# Fitting an antibody to a hydrophobic helical patch

Hydrophobic side chains on a helix pose a problem of shape. Burying them is favorable, but they offer no hydrogen bonds to orient a partner, and nearby charged groups still need water or polar company. An antibody Fv faced such a site on an NAD(P)H-binding protein from Bacillales. All structures and binding effects described here were computed, not measured.

Target: MKDLTIARAHETIIQTMQALNKKRFVTLGTPTVKAKEDRSQIATVLPGIMARFLFPTGYQEMKRIEQLIHKSNLEWTVVRIINPNIEQDGKSYGISFGDTKAGMNVSRENVAKCLYDSVYKSAFIQKMPIVFNK

Starting Fv: VH: QVQLVQSGAEVKKPGASVKVSCKASGYTFTIYVMHWVRQAPGQGLEWMGNIFILYDVSNYAEKFKNRVTMTRDTSISTAYMELSRLRSDDTAVYYCARMYYDGYLDYWGQGTLVTVSS VL: DIVMTQSPLSLPVTPGEPASISCRSSQNLLYSDGNNYLEWYLQKPGQSPQLLIYKASNRYSGVPDRFSGSGSGTDFTLKISRVEAEDVGVYYCFQMYQLPLTFGQGTKVEIK

Modelled complex:
């Protein structure tokens, strides 16, 4: 029985990066993965409830990925998304580390831009920014 | 200040359809979940389904799956429940209810009586 | 489907006395996040249901402290320490653990 395929892929990637002495790891998640900076708000609470009802395997995937990342010695970032289904409207992305009010909607273009930018942002090391359209 | 206001009572014949509306105010409509619950006269509460407004994703109890459609119009902050091929045992009060952060139903509409009679 | 079974189904009470309602689920409601997804609702005559208790034991805002919820896993209890006349109505337990969501049959509380 195949369970938690995405979490197993993350485990393999992390192990390979450690073996190759590569430290910078940027990945996607949802607010099911909790940051220590998270304050109680819709953006940090609702997505976990949704995953529990709609995507229970995805919930368990995210919880396993959370464990794997926290145990690693990598310079990781988890870019967290909530609703990536809006069209790009020309606006830039904003972020919240969970401690400021986060928006719920983001274009896929802005997710991609945030992922790219995150590779080079030392302030994002071991942080879990929620990305949204301003 | 959170308020859910439902459409008025309806009388329908067997085989018809009904569409009940639930207009939300006092909160950000799109980032909450709306549930629909019915209560036949003298009977208990029965969960029919819900809609995740943000994603436009609905889940239905198996009993209603082939006859119910839950939708929303975000421009007017209104959720809808449509029940088709009505039978006399569909006579009930239909409620909308909002799910809060941790998944409890903190605000309920006033209810909409739907009477199905020949 | 998770079956929710309440006991008793009818509960005549005398004001000032305690009351207790049992709710049993056909499967464990303790989720992997450490919460029991069990709620209690009161429907007063002629009114919409109102939330009393969530996550088995948390009182909703504005609910009098004479109401308390307890239990874990499959067995849950709602207690009213001193029943008042305004507490009459039908009490429902409700599982918010998994779809489809399900209510108990209801317990009618009335003054005897």
């Amino acid at each position: 029985m195949k369970d938690l395929t995405i979490a197993r892929a993350h485990e393999t990637i992390i192990q390979t990066m450690q073996a190759l002495n590569k430290k910078r790891f940027v990945t996607l998640g949802t607010p099911t993965v909790k940051a220590k900076e998270d304050r109680s708000q819709i953006a940090t609470v609702l997505p976990g409830i949704m995953a529990r009802f709609l995507f229970p395997t995805g919930y368990q995937e995210m919880k396993r990925i959370e464990q794997l990342i926290h145990k690693s010695n990598l310079e990781w970032t988890v870019v967290r998304i909530i609703n990536p289904n809006i069209e790009q409207d020309g606006k830039s992305y904003g972020i919240s580390f969970g401690d400021t009010k986060a928006g719920m909607n983001v274009s896929r273009e802005n997710v991609a831009k945030c992922l790219y930018d995150s590779v080079y942002k030392s302030a994002f090391i071991q942080k879990m920014p929620i990305v949204f359209n301003k | 200040q959170v308020q859910l206001v439902q459409s008025g009572a309806e009388v329908k014949k067997p085989g018809a359809s009904v569409k009940v509306s639930c207009k939300a105010s006092g909160y950000t409509f799109t980032i909450y979940v709306m549930h629909w619950v019915r209560q036949a006269p003298g009977q208990g509460l029965e969960w029919m389904g819900n809609i995740f407004i943000l994603y436009d994703v609905s889940n239905y109890a198996e009993k209603f799956k082939n006859r119910v459609t839950m939708t929303r119009d975000t421009s007017i902050s209104t959720a809808y429940m449509e029940l088709s091929r009505l039978r006399s045992d569909d006579t009930a009060v239909y409620y909308c209810a909002r799910m809060y952060y941790d998944g409890y139903l903190d605000y309920w509409g006033q209810g909409t009586l739907v009477t199905v009679s020949s | 489907d998770i079956v929710m079974t309440q006991s008793p189904l009818s509960l005549p009470v005398t004001p000032g006395e305690p009351a207790s309602i049992s709710c049993r689920s056909s499967q464990n409601l303790l989720y992997s996040d450490g919460n029991n997804y069990l709620e209690w609702y009161l429907q007063k005559p002629g009114q919409s249901p109102q939330l009393l208790i969530y996550k088995a034991s948390n009182r909703y805002s504005g609910v009098p402290d004479r109401f308390s919820g307890s239990g874990s896993g499959t067995d849950f209890t709602l207690k009213i320490s001193r029943v008042e006349a305004e507490d009459v109505g039908v009490y429902y337990c409700f599982q918010m653990y998994q779809l489809p969501l399900t209510f108990g049959q209801g317990t009618k509380v009335e003054i005897k």

H: and L: mark the binder's heavy and light chains, numbered sequentially rather than by an antibody scheme; target residues have no prefix. Initially, the heavy chain covered I42, V45, I49, M50 and L54, the light chain met R52 and Y59, and both converged on F53. Each round mutated the parent, meaning the best design so far.

## Round 1: H:F52->Y and H:M99->V

Together, H:F52->Y and H:M99->V were a large loss for predicted binding. In the parent, H:F52 lay against M50, F53 and L54, and H:M99 against I49 and F53. The variant could not be placed reliably. Burying a hydroxyl or shortening the methionine may have hurt, but neither was tested alone.

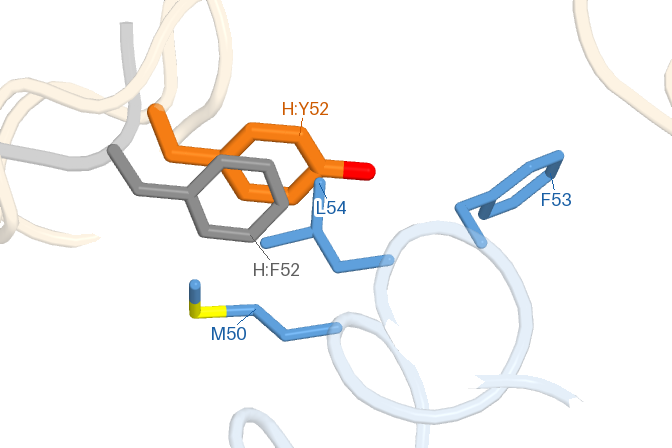
H:F52->Y beside M50, F53 and L54, with the old side chain gray, the new one orange and target residues blue. Each close-up shows one of several predicted models, with close polar atoms joined by dashes; the text counts only contacts that most of the models share.

## Round 2: L:L99->W

Introducing L:L99->W brought a steep decline in predicted binding. The leucine had rested on F53, and no dependable pose emerged with tryptophan. The larger ring perhaps did not fit this parent's arrangement at the interface.

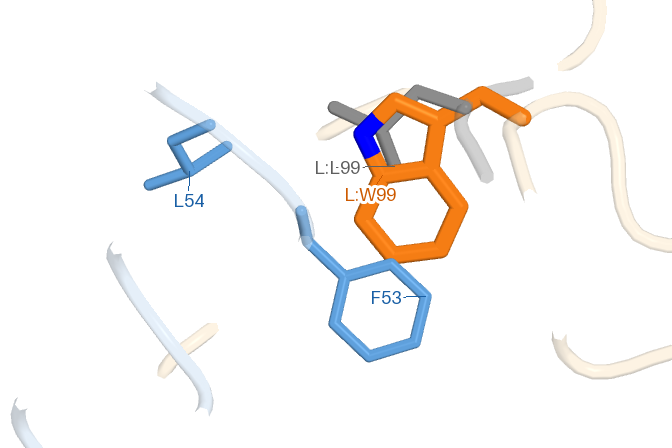
L:L99->W near target F53 and L54.

## Round 3: H:D102->P

Against the parent, the H:D102->P variant lost on predicted affinity. The aspartate had only grazed V45 and I49, and the variant's placement was uncertain, so contacts explained little. Proline removes a charge and restricts the backbone, with effects that depend on its surroundings.

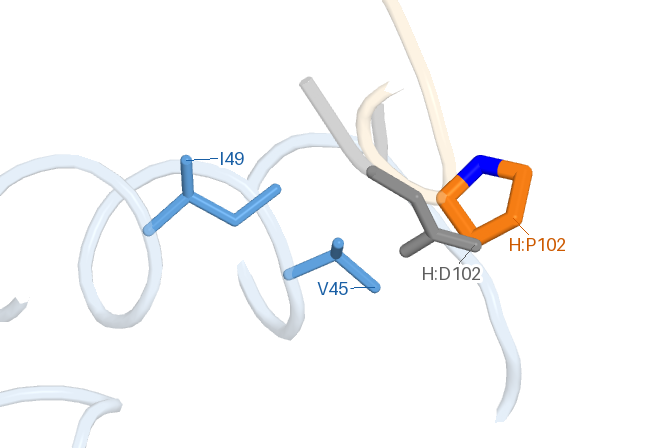
H:D102->P near target V45 and I49.

## Round 4: H:L54->Y

When H:L54->Y was introduced, the modelled complex was tighter. The leucine in CDR-H2 had made no consistent contact, whereas tyrosine reached I42 and L46, plausibly covering their branched side chains with its ring. Elsewhere, L:S32 gained contact with Q60 and L:D33 with Y59. This variant became the parent.

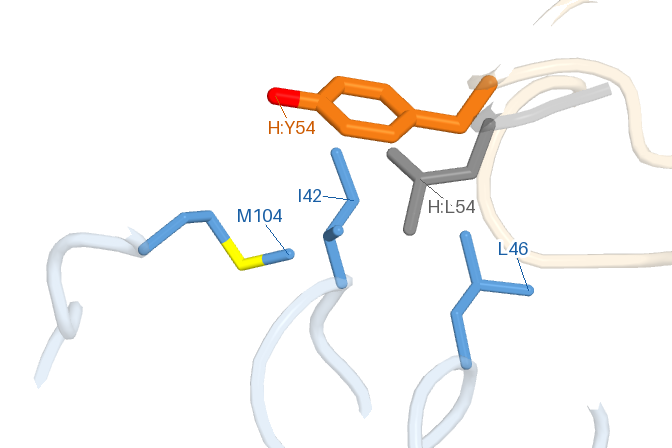
H:L54->Y with I42, L46 and M104, the old binder superimposed on the new pose.

## Round 5: H:F52->T and H:Y54->W

Following H:F52->T and H:Y54->W, the Fv was predicted to bind far less tightly. H:F52 had been covering I49 and M50, and H:Y54 covering I42 and L46. With one ring removed, another enlarged and no trustworthy pose, the cause remained unresolved.

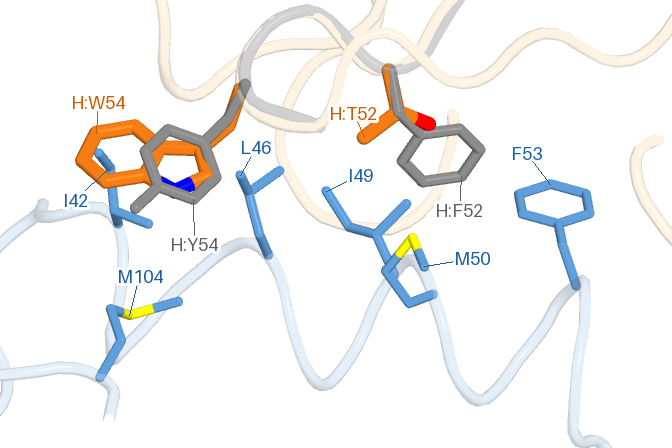
H:F52->T and H:Y54->W overlaid on the parent's pose near I42, L46, I49 and M50.

## Round 6: H:T30->P, H:Y32->S, H:F52->G and H:Y54->R

Given H:T30->P, H:Y32->S, H:F52->G and H:Y54->R, the Fv was expected to bind about as well as before. The aromatic packing of H:F52 and H:Y54 vanished, leaving glycine skimming L54 and arginine skimming N83. H:P30 made no lasting contact, and H:S32 just reached M50. However, the pose shifted, bringing H:I31 onto L46 and H:V33 onto M50 and L54, which may have compensated. The parent was retained.

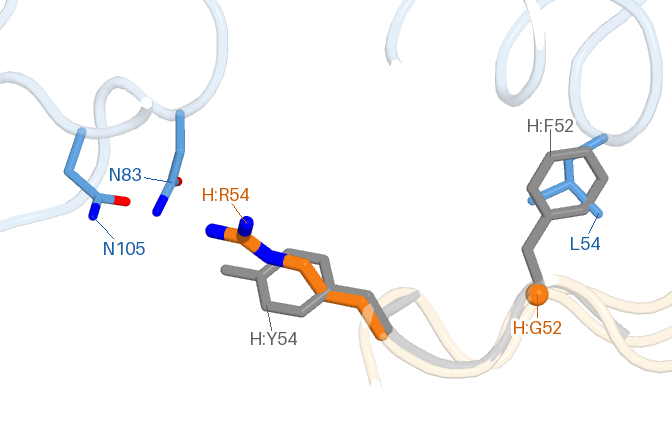
H:F52->G and H:Y54->R with L54, N83 and N105, the old binder superimposed on the new pose.

## Round 7: H:Y55->F and H:D102->P

The pair H:Y55->F and H:D102->P was roughly neutral for predicted binding. Phenylalanine covered L46 and M50 as tyrosine had, suggesting that this packing did not need the hydroxyl. Proline gave up the aspartate's faint contact with R52. The parent stayed unchanged.

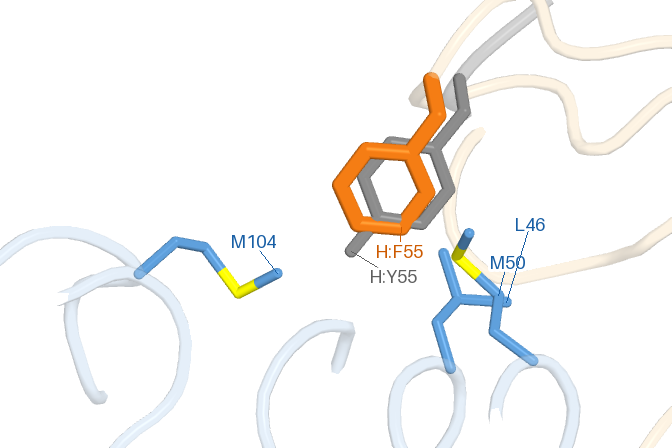
H:Y55->F beside target L46, M50 and M104.

## Round 8: H:M99->S, H:Y101->G, H:D102->G and L:M96->I

Introducing H:M99->S, H:Y101->G, H:D102->G and L:M96->I produced a sharp decline in computed binding. Both methionines had pressed against F53, and H:Y101 against K34 and V45. H:D102 had brushed R52, which hydrogen-bonded to the L:M96 backbone. The variant had no convincing pose. Stripping CDR-H3 probably cost packing surface and rigidity, though the light-chain mutation could also have contributed.

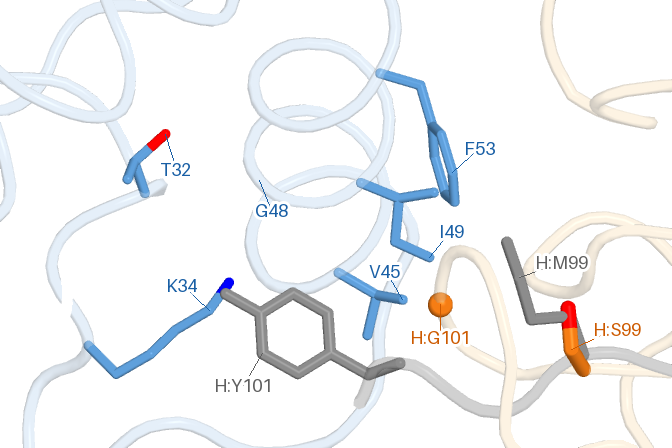
H:Y101->G and H:M99->S overlaid on the parent's pose near K34, V45, I49 and F53.

## Round 9: H:Y54->G, H:Y55->F, H:S58->A and L:L99->W

The variant carrying H:Y54->G, H:Y55->F, H:S58->A and L:L99->W beat the parent on predicted affinity by a wide margin and replaced it. Glycine largely relinquished I42 and L46, but H:F55 now spanned I42 and P47 as well as L46 and M50. L:W99 kept the leucine's contact with F53 and added L54, while H:A58, like the serine, stayed off the target. H:T30 gained I42 and H:V57 gained M50, although H:M99 left F53 and L:D33 lost a hydrogen bond to Y59.

Removing the neighboring ring may have let H:F55 settle across the helix, since it had reached less of it in round 7. L:L99->W had been very damaging alone in round 2, so context evidently mattered. No single mutation could be credited.

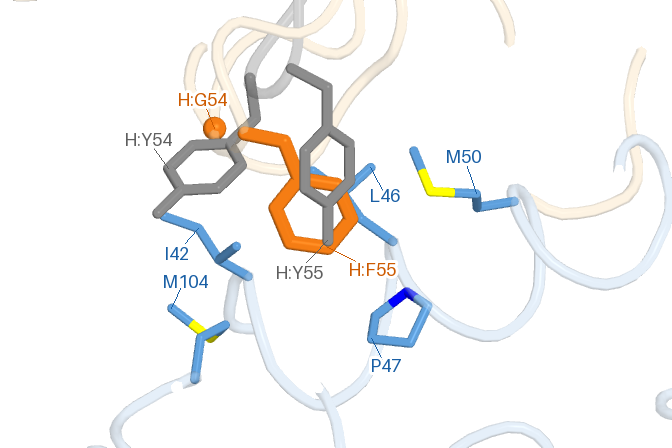
H:Y55->F and H:Y54->G beside I42, L46, P47, M50 and M104.

## Round 10: H:V33->I

With H:V33->I, the modelled complex was much weaker. Valine had lightly touched L46 and I49, and isoleucine packed against both. H:F55 traded P47 for M104 and H:V57 lost M50, while H:M99 regained F53 and L:D33 its hydrogen bond to Y59. These mixed changes did not explain so large a loss, though the extra carbon may have disturbed the seating of CDR-H2.

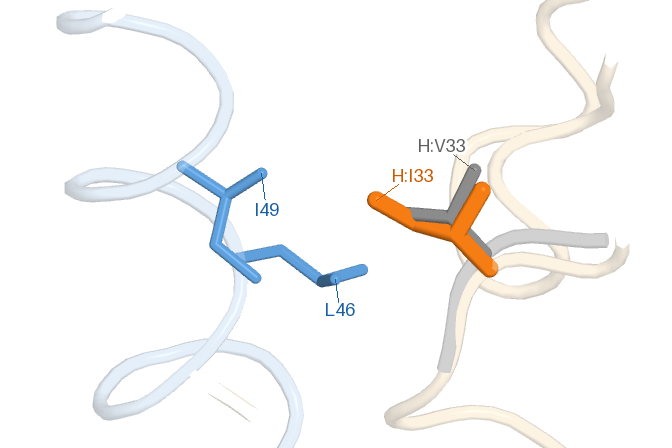
H:V33->I against target L46 and I49.

## Round 11: H:G54->L

After H:G54->L, the Fv was predicted to hold the target far less tightly. Glycine had sat just within reach of I42 and L46, and the leucine variant could not be positioned with confidence. Although tyrosine had helped here in round 4, a bulky side chain might now have competed with H:F55 for space or altered the loop's turn.

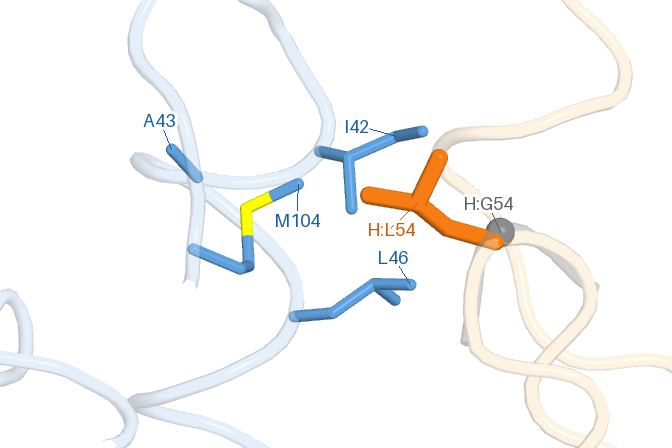
H:G54->L overlaid on the parent's pose near I42, A43, L46 and M104.

## Round 12: L:D33->F

Given L:D33->F, the Fv was expected to bind much worse. The aspartate had made only glancing contact with R52 and Y59, and the variant yielded no reliable pose. A carboxylate near a positively charged arginine plausibly suited this polar edge better than a bulky hydrophobic ring.

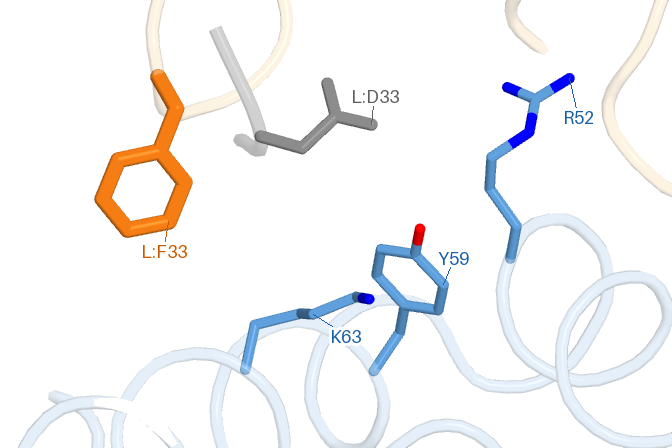
L:D33->F overlaid on the parent's pose near R52, Y59 and K63.

## Round 13: H:D102->P and L:L101->I

Together, H:D102->P and L:L101->I were a gain for predicted binding, and both were carried forward. Neither new residue touched the target consistently; of the old pair, only L:L101 had brushed it, at F53. H:M99 recovered F53 and the L:Y97 backbone gained a hydrogen bond to R52, while packing lapsed between H:I31 and S40, H:Y101 and V45, and L:M96 and F53.

The benefit seemed indirect, perhaps through loop shape. The same proline had featured in a loss and a tie, so it was no general improvement.

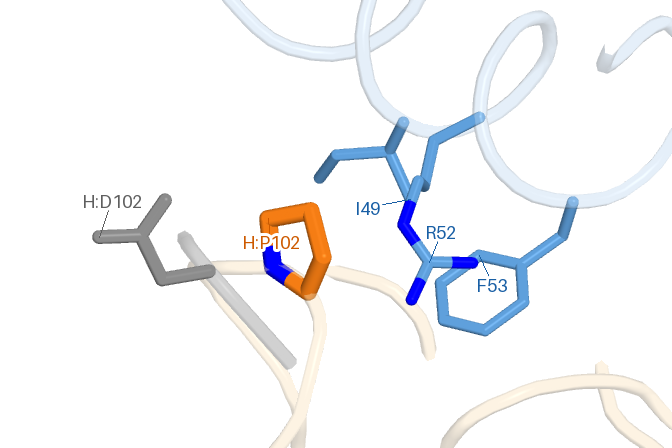
H:D102->P with target I49, R52 and F53.

## Round 14: H:I31->R

Introducing H:I31->R led to a large drop in predicted binding. Isoleucine had nestled against Q41 and I42, and no clear pose was found with arginine. A long, charged side chain was probably a poor substitute for compact hydrophobic packing there.

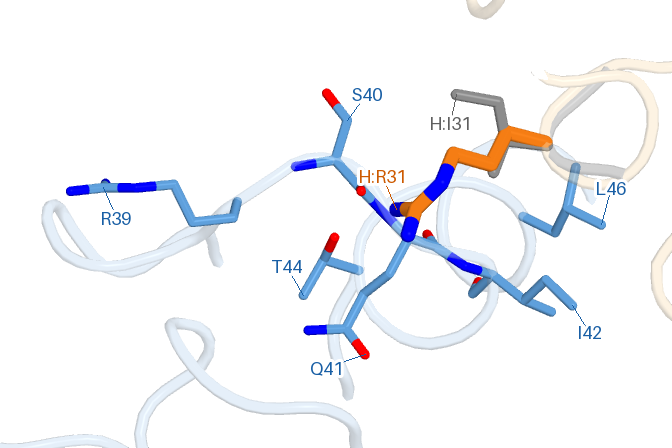
H:I31->R overlaid on the parent's pose near R39, Q41 and I42.

## Round 15: H:I31->M, H:Y32->W, H:F52->Y and L:Y97->Q

Against the parent, the variant with H:I31->M, H:Y32->W, H:F52->Y and L:Y97->Q lost heavily on predicted affinity. H:I31 had covered Q41 and I42, H:Y32 had grazed L46, H:F52 had lain across L46, I49 and M50, and the L:Y97 backbone had bonded to R52. The new arrangement was uncertain. As in round 1, a hydroxyl amid hydrophobic packing was one suspect, but it was not isolated.

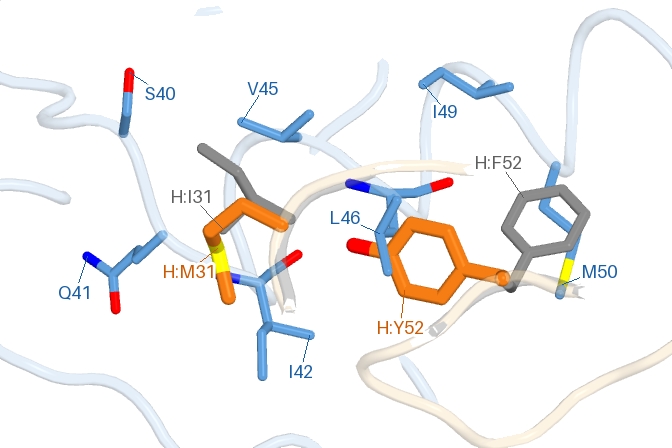
H:F52->Y and H:I31->M overlaid on the parent's pose near Q41, I42, L46, I49 and M50.

## The final design and what the target wanted

The best design came from round 13 and was predicted to bind far better than the start, with a confidently modelled interface. It carried H:L54->G, H:Y55->F, H:S58->A, H:D102->P, L:L99->W and L:L101->I.

Final Fv: VH: QVQLVQSGAEVKKPGASVKVSCKASGYTFTIYVMHWVRQAPGQGLEWMGNIFIGFDVANYAEKFKNRVTMTRDTSISTAYMELSRLRSDDTAVYYCARMYYPGYLDYWGQGTLVTVSS VL: DIVMTQSPLSLPVTPGEPASISCRSSQNLLYSDGNNYLEWYLQKPGQSPQLLIYKASNRYSGVPDRFSGSGSGTDFTLKISRVEAEDVGVYYCFQMYQWPITFGQGTKVEIK

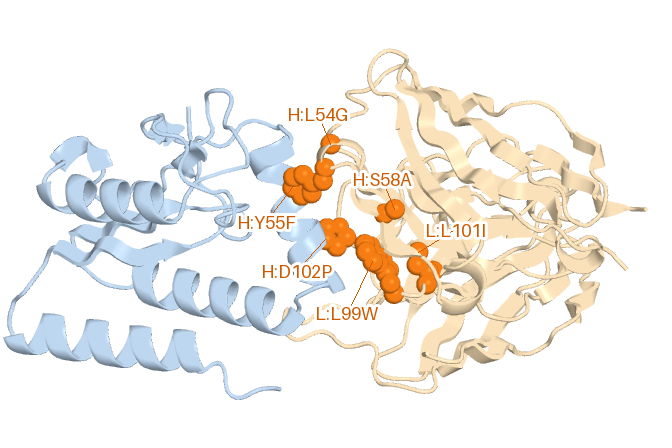
The final complex, with the target pale blue, the binder pale orange and side chains that differ from the start as orange spheres.

The predictions favored nonpolar rings along the helix: H:F52 on L46, I49 and M50, and H:F55 on I42, L46, P47, M50 and M104, with little H:G54 beside it. Aliphatic H:I31, H:V33 and H:V57 completed that surface. F53 was held by flexible H:M99 and aromatic L:W99, although the tryptophan was favored only alongside other mutations.

At the polar edge, they favored L:Y31 and L:Y37 against R52, backbone hydrogen bonds to it from L:M96 and L:Y97, and acidic L:D33 nearby. In this arrangement they disfavored arginine in place of H:I31, a hydrophobic ring in place of L:D33, and added bulk at H:V33 or H:G54. Combinations that introduced H:F52->Y or stripped CDR-H3 of its large side chains also fared poorly.